# A minibinder for a Sinomonas peptidoglycan binding-like domain

The target is a peptidoglycan binding-like domain-containing protein from Sinomonas, and the sequence used here may be just one domain of it. The binder is a helical miniprotein of 78 residues.

Target sequence: MPMSAGEERSLPRREQIALRIRHGIRMAKLRVALDGARGRETPPAVVQLSQLPLPLLPSAVEERSPASREKTALRIRHGIRMAKLRVTLDGVLGRETPPAVVQLSQLRLPPLPSPLEALRSPEGRLRKDPESRRETALYLRRSIRAVRLRVVLDEELGRPTPEAVKQLSRLKLPRLE

Starting binder: MKIKKILFLLRVLIKEAKPLKKEIKKIFNKFYKKYKGKKEFTKKEVAELISDLVRALKADGYIIPEELMDYLISLLNQ

Computed backbone of the complex, before any changes:
């Protein structure tokens, strides 16, 4: 599916990079096919490039499970939050902020999947390998600790805490196996 | 900003970043020494403290919780 140049520019940087790599690999496959049809030798670097698997678009693979969506969302949110803090600090201190940091600070935060989904998931119970159970426990522990910190900070700021967040803060941390 | 909010920040950081307790206390002690006797701090003075804390925590590889980053931004924006 070819995309216009305007659509490519509006995509996130990761998707833009993946599309460029996919294009390069497809062109290399075409070159190998044309050279073969004409009896010409293809340079080894082009042959190697033609044999690479096409990178999947990030949204097609990394967004399938709640744990995977959570890891992706947390990484992106952390970057945006750090950029917002940097911009705020630079402004107060009279320091110049690089334009890329300013742009990152203005992005919309991706939402987090609900930790309650992981607690109630029948599919989670069907996945019996120790690594999957440990990853679920780590996710829940991190989520509970985060909401506990939020409750403390909301109280200090005089900001109301949603009841669902308070309920999550009261859960016991699952043990790690 | 009142000194008790600075003390609250110290308490939260020590709890959240226990392995870095000594480094965090060192930064706060340097701040208190610089501003000996002050009970209220300007936004710029608080930003200096926060900048030093963030730099030190990042240098030690500590991943600052999202909620704490929001709180720091809130302090600076009041």
């Amino acid at each position: 599916m070819p995309m216009s140049a305007g659509e490519e520019r509006s995509l996130p940087r990761r998707e833009q990079i993946a599309l460029r790599i996919r294009h390069g690999i497809r062109m290399a496959k075409l070159r190998v096919a044309l050279d073969g049809a004409r009896g010409r030798e293809t340079p080894p670097a082009v042959v190697q490039l033609s044999q690479l698997p096409l990178p999947l678009l990030p949204s097609a693979v990394e967004e399938r499970s709640p744990a995977s969506r959570e890891k992706t969302a947390l990484r992106i949110r952390h970057g945006i939050r750090m950029a917002k803090l940097r911009v705020t600090l630079d402004g107060v201190l009279g320091r110049e902020t690089p334009p890329a940091v300013v742009q990152l600070s203005q992005l919309r935060l991706p939402p987090l999947p609900s930790p309650l989904e992981a607690l109630r998931s029948p599919e989670g119970r069907l996945r019996k390998d120790p690594e999957s159970r440990r990853e679920t426990a780590l996710y829940l522990r991190r989520s509970i600790r985060a909401v506990r910190l939020r409750v403390v900070l909301d109280e200090e700021l005089g900001r109301p805490t949603p009841e669902a967040v308070k309920q999550l803060s009261r859960l016991k941390l699952p043990r790690l196996e | 900003m009142k000194i008790k909010k600075i003390l609250f920040l110290l308490r939260v950081l020590i709890k959240e970043a226990k392995p870095l307790k000594k480094e965090i206390k060192k930064i706060f002690n340097k701040f208190y020494k610089k501003y000996k006797g002050k009970k209220e701090f300007t936004k710029k003075e608080v930003a200096e403290l926060i900048s030093d804390l963030v730099r030190a925590l990042k240098a030690d590889g500590y991943i600052i919780p999202e909620e704490l980053m929001d709180y720091l931004i809130s302090l600076l924006n009041q």

The site lies mainly on two helical stretches of the target. One runs from Arg77 to Leu93, beginning with basic residues and continuing into a hydrophobic strip. The other runs from Ala146 to Leu157 and mixes leucines with charged side chains. Binder helices 3 and 4 lie against the first, and helices 1 and 4 against the second.

None of these binders has been made or tested, so every structure and binding effect is a computed prediction. Each step edits the reference, meaning the best design so far, which at first is the starting binder.

## Helix 4 and its neighbours

Q: Is E16A+L76F likely to be harmful to binding?

A: Yes, it is predicted to be very harmful. In the reference, binder Glu16 on helix 1 rests against target Leu149, and binder Leu76 on helix 4 meets target Thr88 and Leu89. The variant cannot be placed reliably on the target, so its contacts are unknown. Alanine may be too short or the phenylalanine ring too bulky, but this step cannot separate the two. Both edits are dropped.

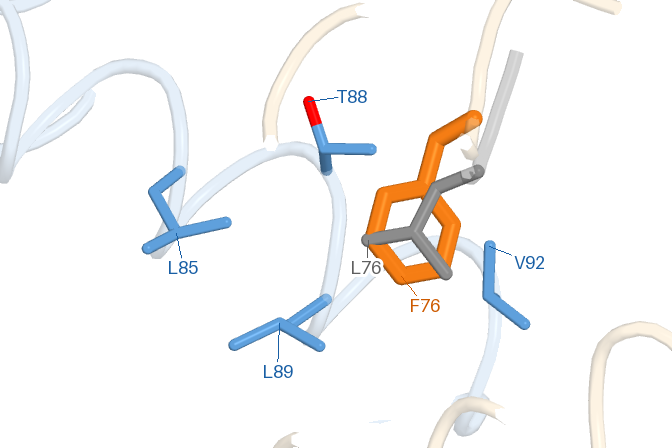
L76F, overlaid on the earlier design's pose near target Leu85, Thr88, Leu89 and Val92, with the old side chain gray, the new one orange and target residues blue. Here and below, any dashes link polar atoms that lie close in one sampled model; the text follows the consensus of the predictions, so the two can differ.

Q: A colleague thinks E67D+L68F binds more poorly than the reference. Do the predictions agree?

A: They do: predicted binding is weaker. Binder Glu67 lies against target Ala146 and Leu149, while its neighbour Leu68 only grazes target Leu149 and Leu153. The variant yields no trustworthy arrangement. Aspartate keeps the charge on a shorter stem and phenylalanine adds bulk, either of which might upset the fit. The reference stands.

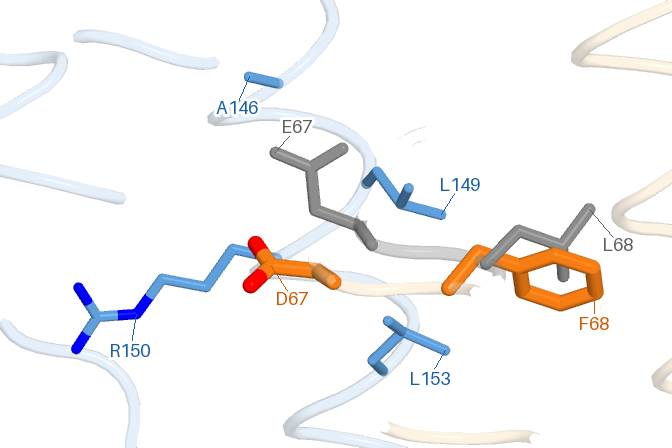
E67D+L68F beside target Ala146, Leu149, Arg150 and Leu153.

Q: If L68H were built, would it beat the reference?

A: Probably not; it is predicted to fall far short, and the model cannot settle on a binding mode. Binder Leu68 has only slight contact with target Leu149 and Leu153, which hardly explains so large a loss. A polar ring may sit poorly beside these leucines, or Leu68 may support the binder's own fold. Leucine stays.

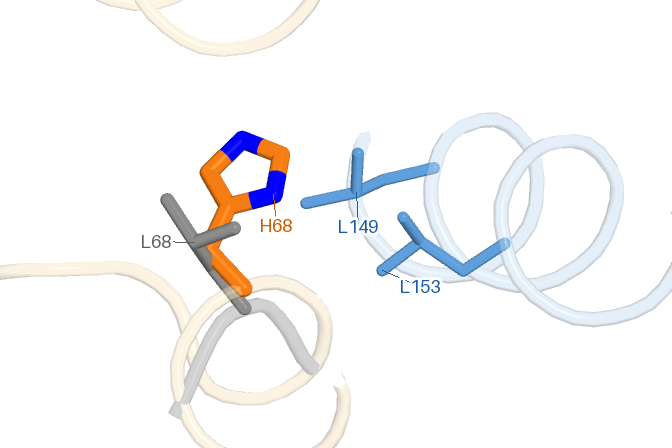
L68H, overlaid on the earlier design's pose near target Leu149 and Leu153.

Q: Is E67F a predicted improvement over the reference?

A: No, it is a large step backward. Binder Glu67 touches target Ala146 and Leu149, so a hydrophobic replacement might seem suitable, yet the variant has no dependable placement. A broad, rigid ring perhaps cannot lie where the slender glutamate does. The edit is discarded.

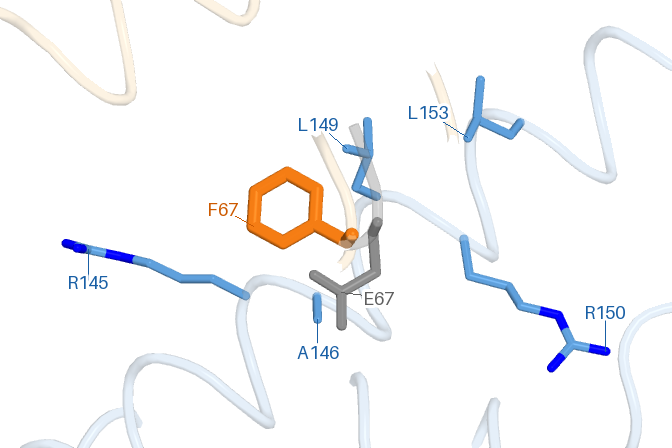
E67F with target Arg145, Ala146, Leu149, Arg150 and Leu153.

## Helix 3 and the start of helix 4

Q: Is A47L+R55F predicted to strengthen or weaken binding?

A: It is predicted to weaken it. On helix 3, binder Ala47 nestles against target Val92 and Leu93, and binder Arg55 sits near another positive charge, target Arg95. Removing that repulsion sounds helpful, but the modelled complex becomes uncertain. Leucine may crowd the space that alanine fills, or phenylalanine may be unsuitable at 55. Neither edit is kept.

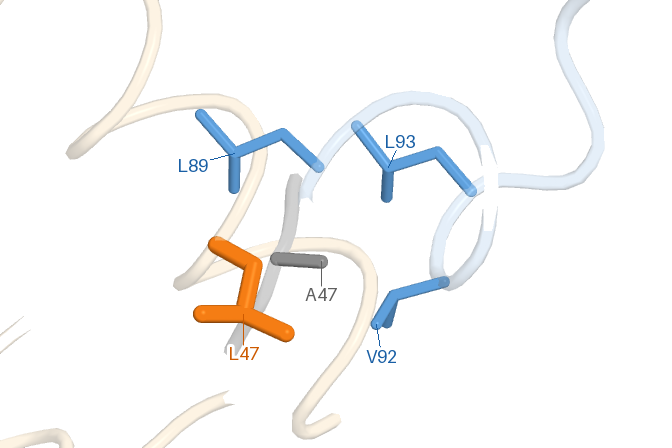
A47L facing target Leu89, Val92 and Leu93.

Q: Is E67Q likely to harm binding?

A: No, it is predicted to help. Binder Gln67 keeps the glutamate's contacts with target Ala146 and Leu149 and also lies against target Arg150. Elsewhere, binder Asp70 gains a salt bridge to target Arg159. Glutamine has the reach of glutamate without its charge. Given the results with phenylalanine and, less directly, aspartate, this position seems to suit a slim, neutral side chain of this length. E67Q enters the reference.

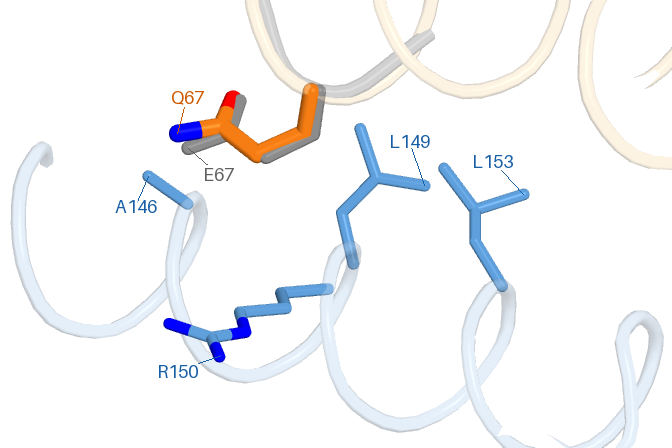
E67Q beside target Ala146, Leu149, Arg150 and Leu153.

Q: My colleague expects A47V+E48R to bind more poorly than the reference. Is that the prediction?

A: Yes, and by a wide margin. Binder Ala47 fits against target Val92 and Leu93, with binder Glu48 just brushing Leu93. No credible pose emerges for the variant. Valine adds a branch close to the backbone and favors helices less than alanine, while arginine reverses a charge. Either could be responsible, and both are left behind.

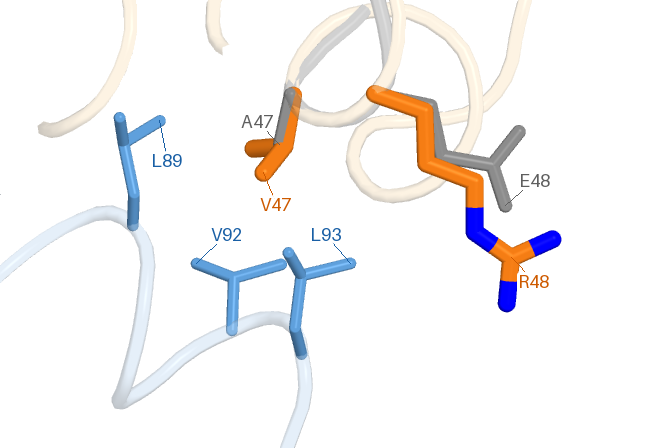
A47V+E48R facing target Leu89, Val92 and Leu93.

## Around target Arg81, and a binder loop

Q: Assuming M69L+D70A were built, would it outdo the reference?

A: Most likely, yes: predicted binding is stronger. Binder Leu69 touches target His78, Arg81 and Met82, just as methionine does. Binder Ala70 gives up the aspartate's salt bridges to target Arg81 and Arg159 and only skims Arg81, while binder Glu66 regains packing against target Arg77.

Exposed salt bridges often contribute little, because water competes for the charges. Leucine is also less flexible than methionine, and alanine favors a helix more than aspartate does. These are plausible reasons, though neither edit can be credited alone. Both join the reference.

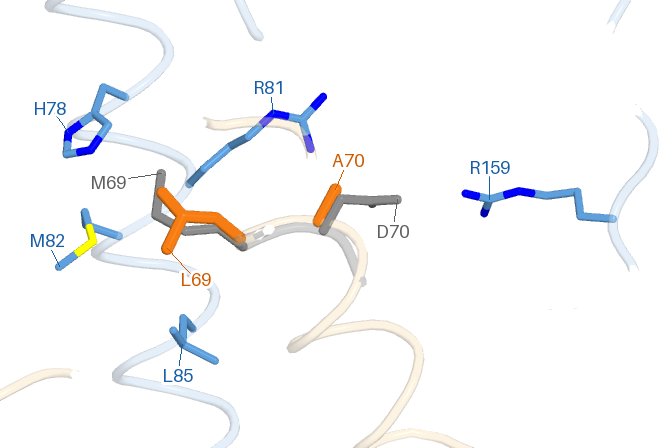
M69L+D70A with target His78, Arg81, Met82, Leu85 and Arg159.

Q: Does Y35H improve on the reference's predicted binding?

A: No, it is a step backward. Binder position 35 is in a loop and makes no lasting contact with the target as either residue. In the variant, binder Arg55 is again close to the like charge of target Arg95. That might reflect a shift in the binder, but the contacts offer no direct explanation. Tyrosine is retained.

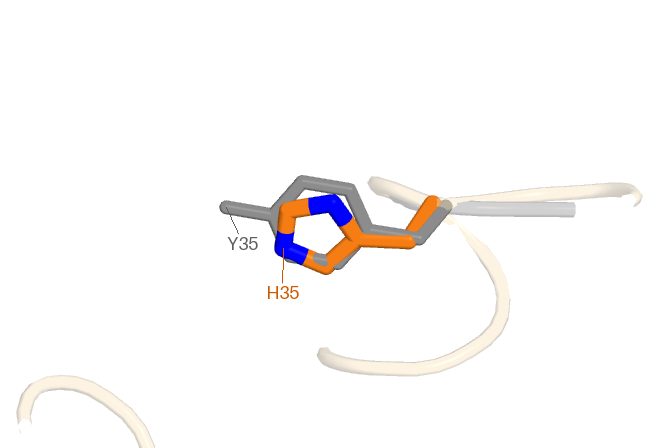
Y35H, with no target residue near enough to be drawn.

Q: Is E66W predicted to strengthen binding or weaken it?

A: It is predicted to weaken it greatly. Binder Glu66 lies along target Arg77 and Arg81 and forms salt bridges with both. With tryptophan, the binder has no reliable position on the target. Losing the negative charge and adding a large ring probably make a poor match for these arginines. Unlike Asp70, this acidic residue appears worth having, and it stays.

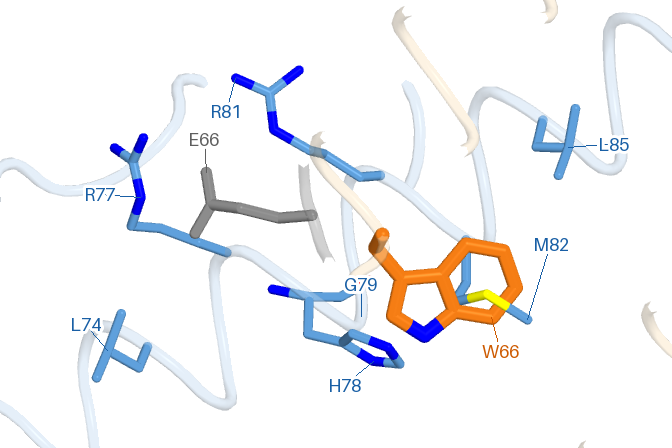
E66W, overlaid on the earlier design's pose near target Arg77, His78, Arg81 and Met82.

## The strip from target Leu85 to Leu93

Q: Is A47Y+E48K+L72R likely to be harmful?

A: Yes, severely so in the prediction. In the reference, binder Ala47 and, more faintly, Glu48 meet the Val92 and Leu93 end of the target strip, and binder Leu72 rests on target Leu85. The variant's pose is too uncertain to read. A large ring at 47 could clash, and arginine at 72 would put a charge against a leucine, but no single edit can be blamed. All are rejected.

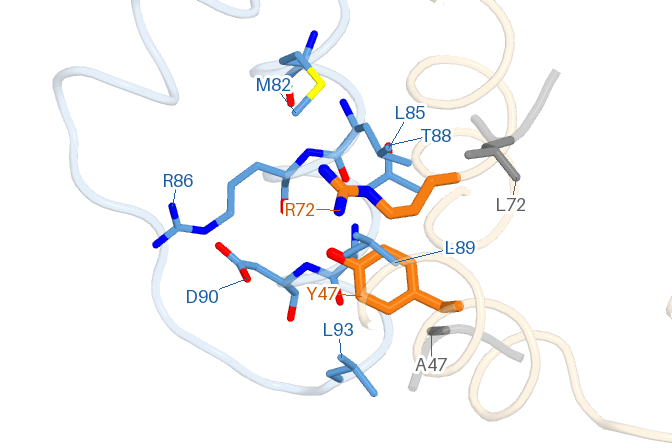
A47Y and L72R, overlaid on the earlier design's pose near target Met82, Leu85, Leu89 and Leu93.

Q: Is my colleague right to expect poorer binding from I73V than from the reference?

A: No, it is predicted to bind more strongly. Binder Ile73 touches target Lys84 and Leu85, whereas valine, one carbon smaller, keeps only Leu85. The contact list does not explain the gain, though a smaller hydrophobic side chain may let helix 4 settle more comfortably. I73V is carried forward.

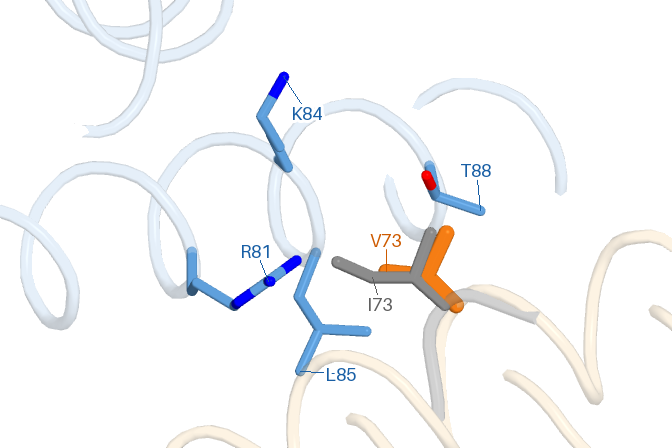
I73V beside target Arg81, Lys84, Leu85 and Thr88.

Q: Were L76K built, would it beat the reference?

A: Probably not; its predicted binding is far weaker, with no convincing docked arrangement. Binder Leu76 covers target Thr88 and Leu89, where a lysine would likely shed water without finding an opposite charge. Together with the earlier variant containing phenylalanine, this suggests a preference for a medium-sized aliphatic residue, though only lysine is tried alone. Leu76 remains.

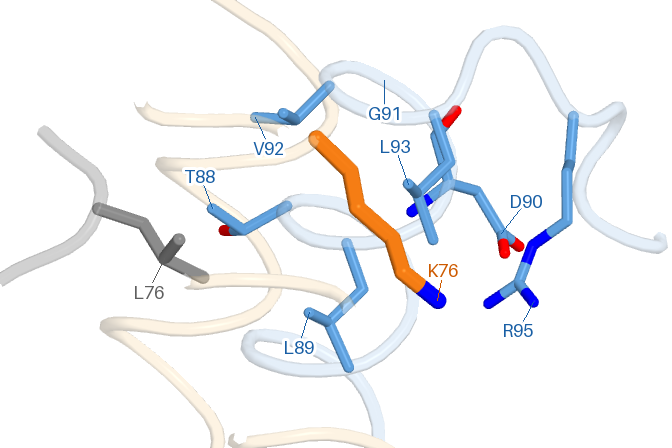
L76K, overlaid on the earlier design's pose near target Thr88, Leu89, Val92 and Leu93.

Q: Is K44S+A47R+I63Q an improvement in predicted binding?

A: No, it is a major setback. In the reference, binder Lys44 lightly touches target Val92 and Leu93, Ala47 sits against the same pair, and the loop residue Ile63 leans on target His78. The model cannot place the variant with any assurance. Every variant that enlarges Ala47 has lost ground, which hints at a tight space, but each has other edits too. The reference is unchanged.

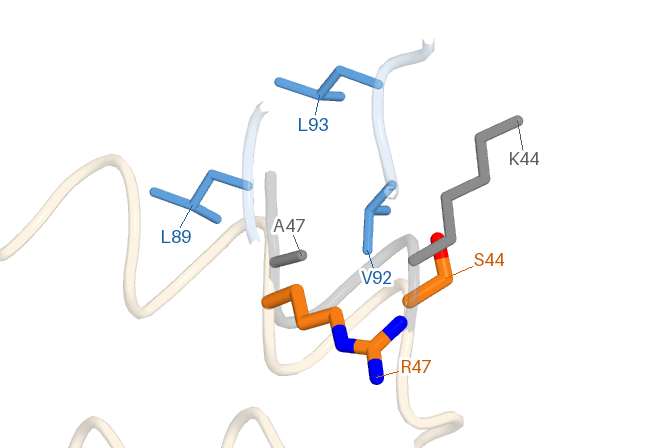
A47R and K44S facing target Leu89, Val92 and Leu93.

## Helix 1 and its surroundings

Q: Is E16V+A70I+Y71F predicted to strengthen or weaken binding?

A: It is predicted to strengthen it. Each new binder residue keeps its predecessor's partners on the target: Val16 meets Leu149, Ile70 meets Arg81, and Phe71 meets Leu153, Glu156 and Leu157. Meanwhile, binder Gln67 loses touch with target Ala146, and binder Leu69 with target His78.

The gain may therefore come from better-matched surfaces. Valine removes a charge beside a leucine, isoleucine offers more hydrocarbon to the arginine's stem, and phenylalanine sheds a hydroxyl near leucines. Their separate shares are unknown, and all three enter the reference.

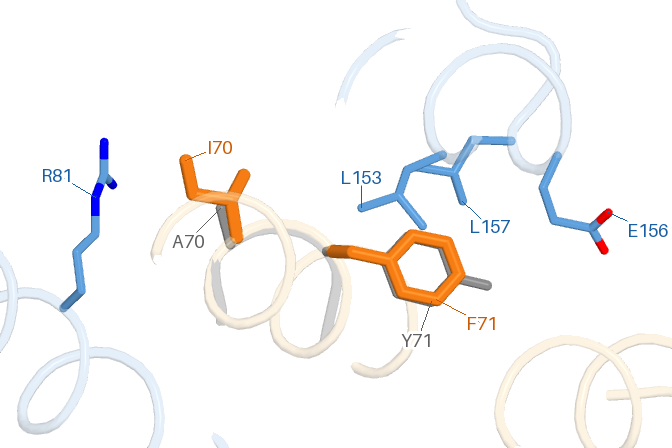
Y71F and A70I with target Arg81, Leu153, Glu156 and Leu157.

Q: Is L7K likely to hurt binding?

A: No, the predicted effect is about neutral. Binder position 7, on helix 1, has no consistent target contact as leucine or lysine. That probably explains why a charge is tolerated here but not at position 76. With no clear gain, the reference keeps leucine.

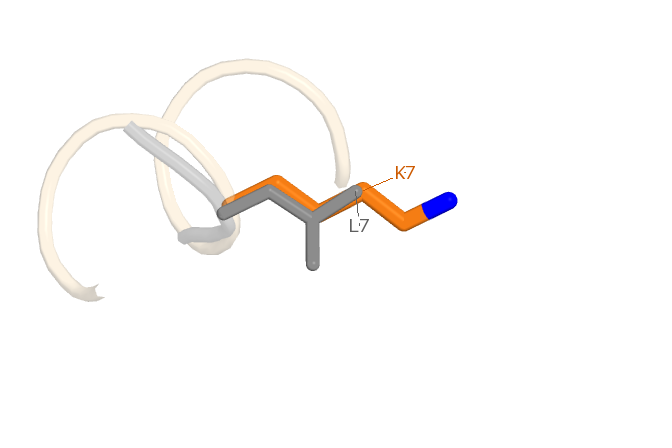
L7K, with no target residue close enough to be drawn.

Q: A colleague suspects that K18P binds more poorly than the reference. Is that so?

A: No, predicted binding is comparable. Binder position 18 lies in a loop and stays clear of steady contact before and after the edit. Proline restricts the backbone, but this loop appears to accommodate it. The edit is not adopted.

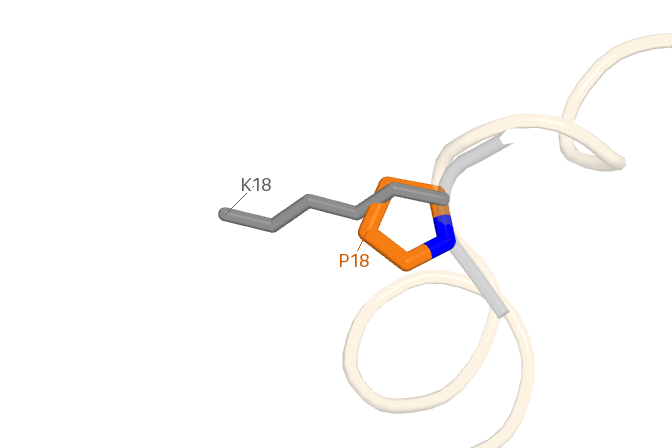
K18P, with no target residue within drawing range.

## What the target wants from a binder

The best design differs from the start by E16V+E67Q+M69L+D70I+Y71F+I73V. Its predicted binding is far stronger, and its interface is modelled with confidence.

Final binder: MKIKKILFLLRVLIKVAKPLKKEIKKIFNKFYKKYKGKKEFTKKEVAELISDLVRALKADGYIIPEQLLIFLVSLLNQ

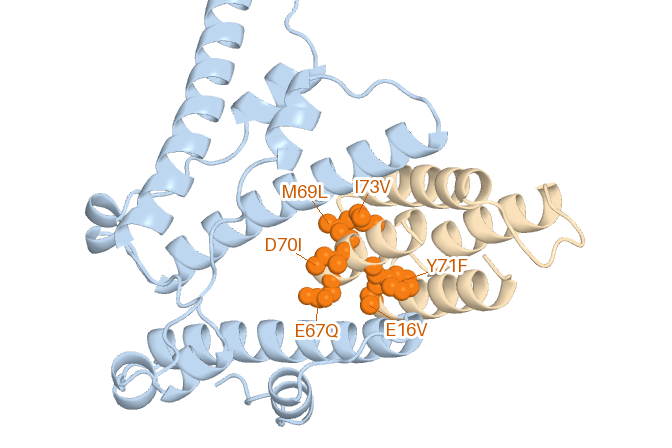
The whole final complex, with the target pale blue, the binder pale orange and side chains that differ from the start as orange spheres.

The predictions favor a hydrophobic face of modest side chains along the target strip. Binder Leu72 and Val73 cover target Leu85, Leu76 and Ile50 meet Leu89, and Ala47 fits against Val92 and Leu93. On the other stretch, binder Val16 meets target Leu149, while Phe8 and Phe71 lie around Leu153 and Glu156.

Polar residues are favored in particular places: an acid at binder position 66 for target Arg77 and Arg81, and neutral glutamine at 67 against Leu149 and Arg150. Beside them, binder Leu69 and Ile70 pack on target Arg81, with no need for an acid at 70. The final model also has a salt bridge from binder Lys5 to target Glu156, and hydrogen bonds from Ser74 to target Arg159 and from the Ile64 backbone to target His78, though no step edits these residues.

The predictions argue against large rings at binder positions 66 and 67, histidine at 68 or 35, and lysine at 76. Enlarging Ala47 or charging position 72 also looks risky, on evidence from combined edits only. Overall, they favor small adjustments of size and polarity on helix 4, even at the cost of a contact or a salt bridge.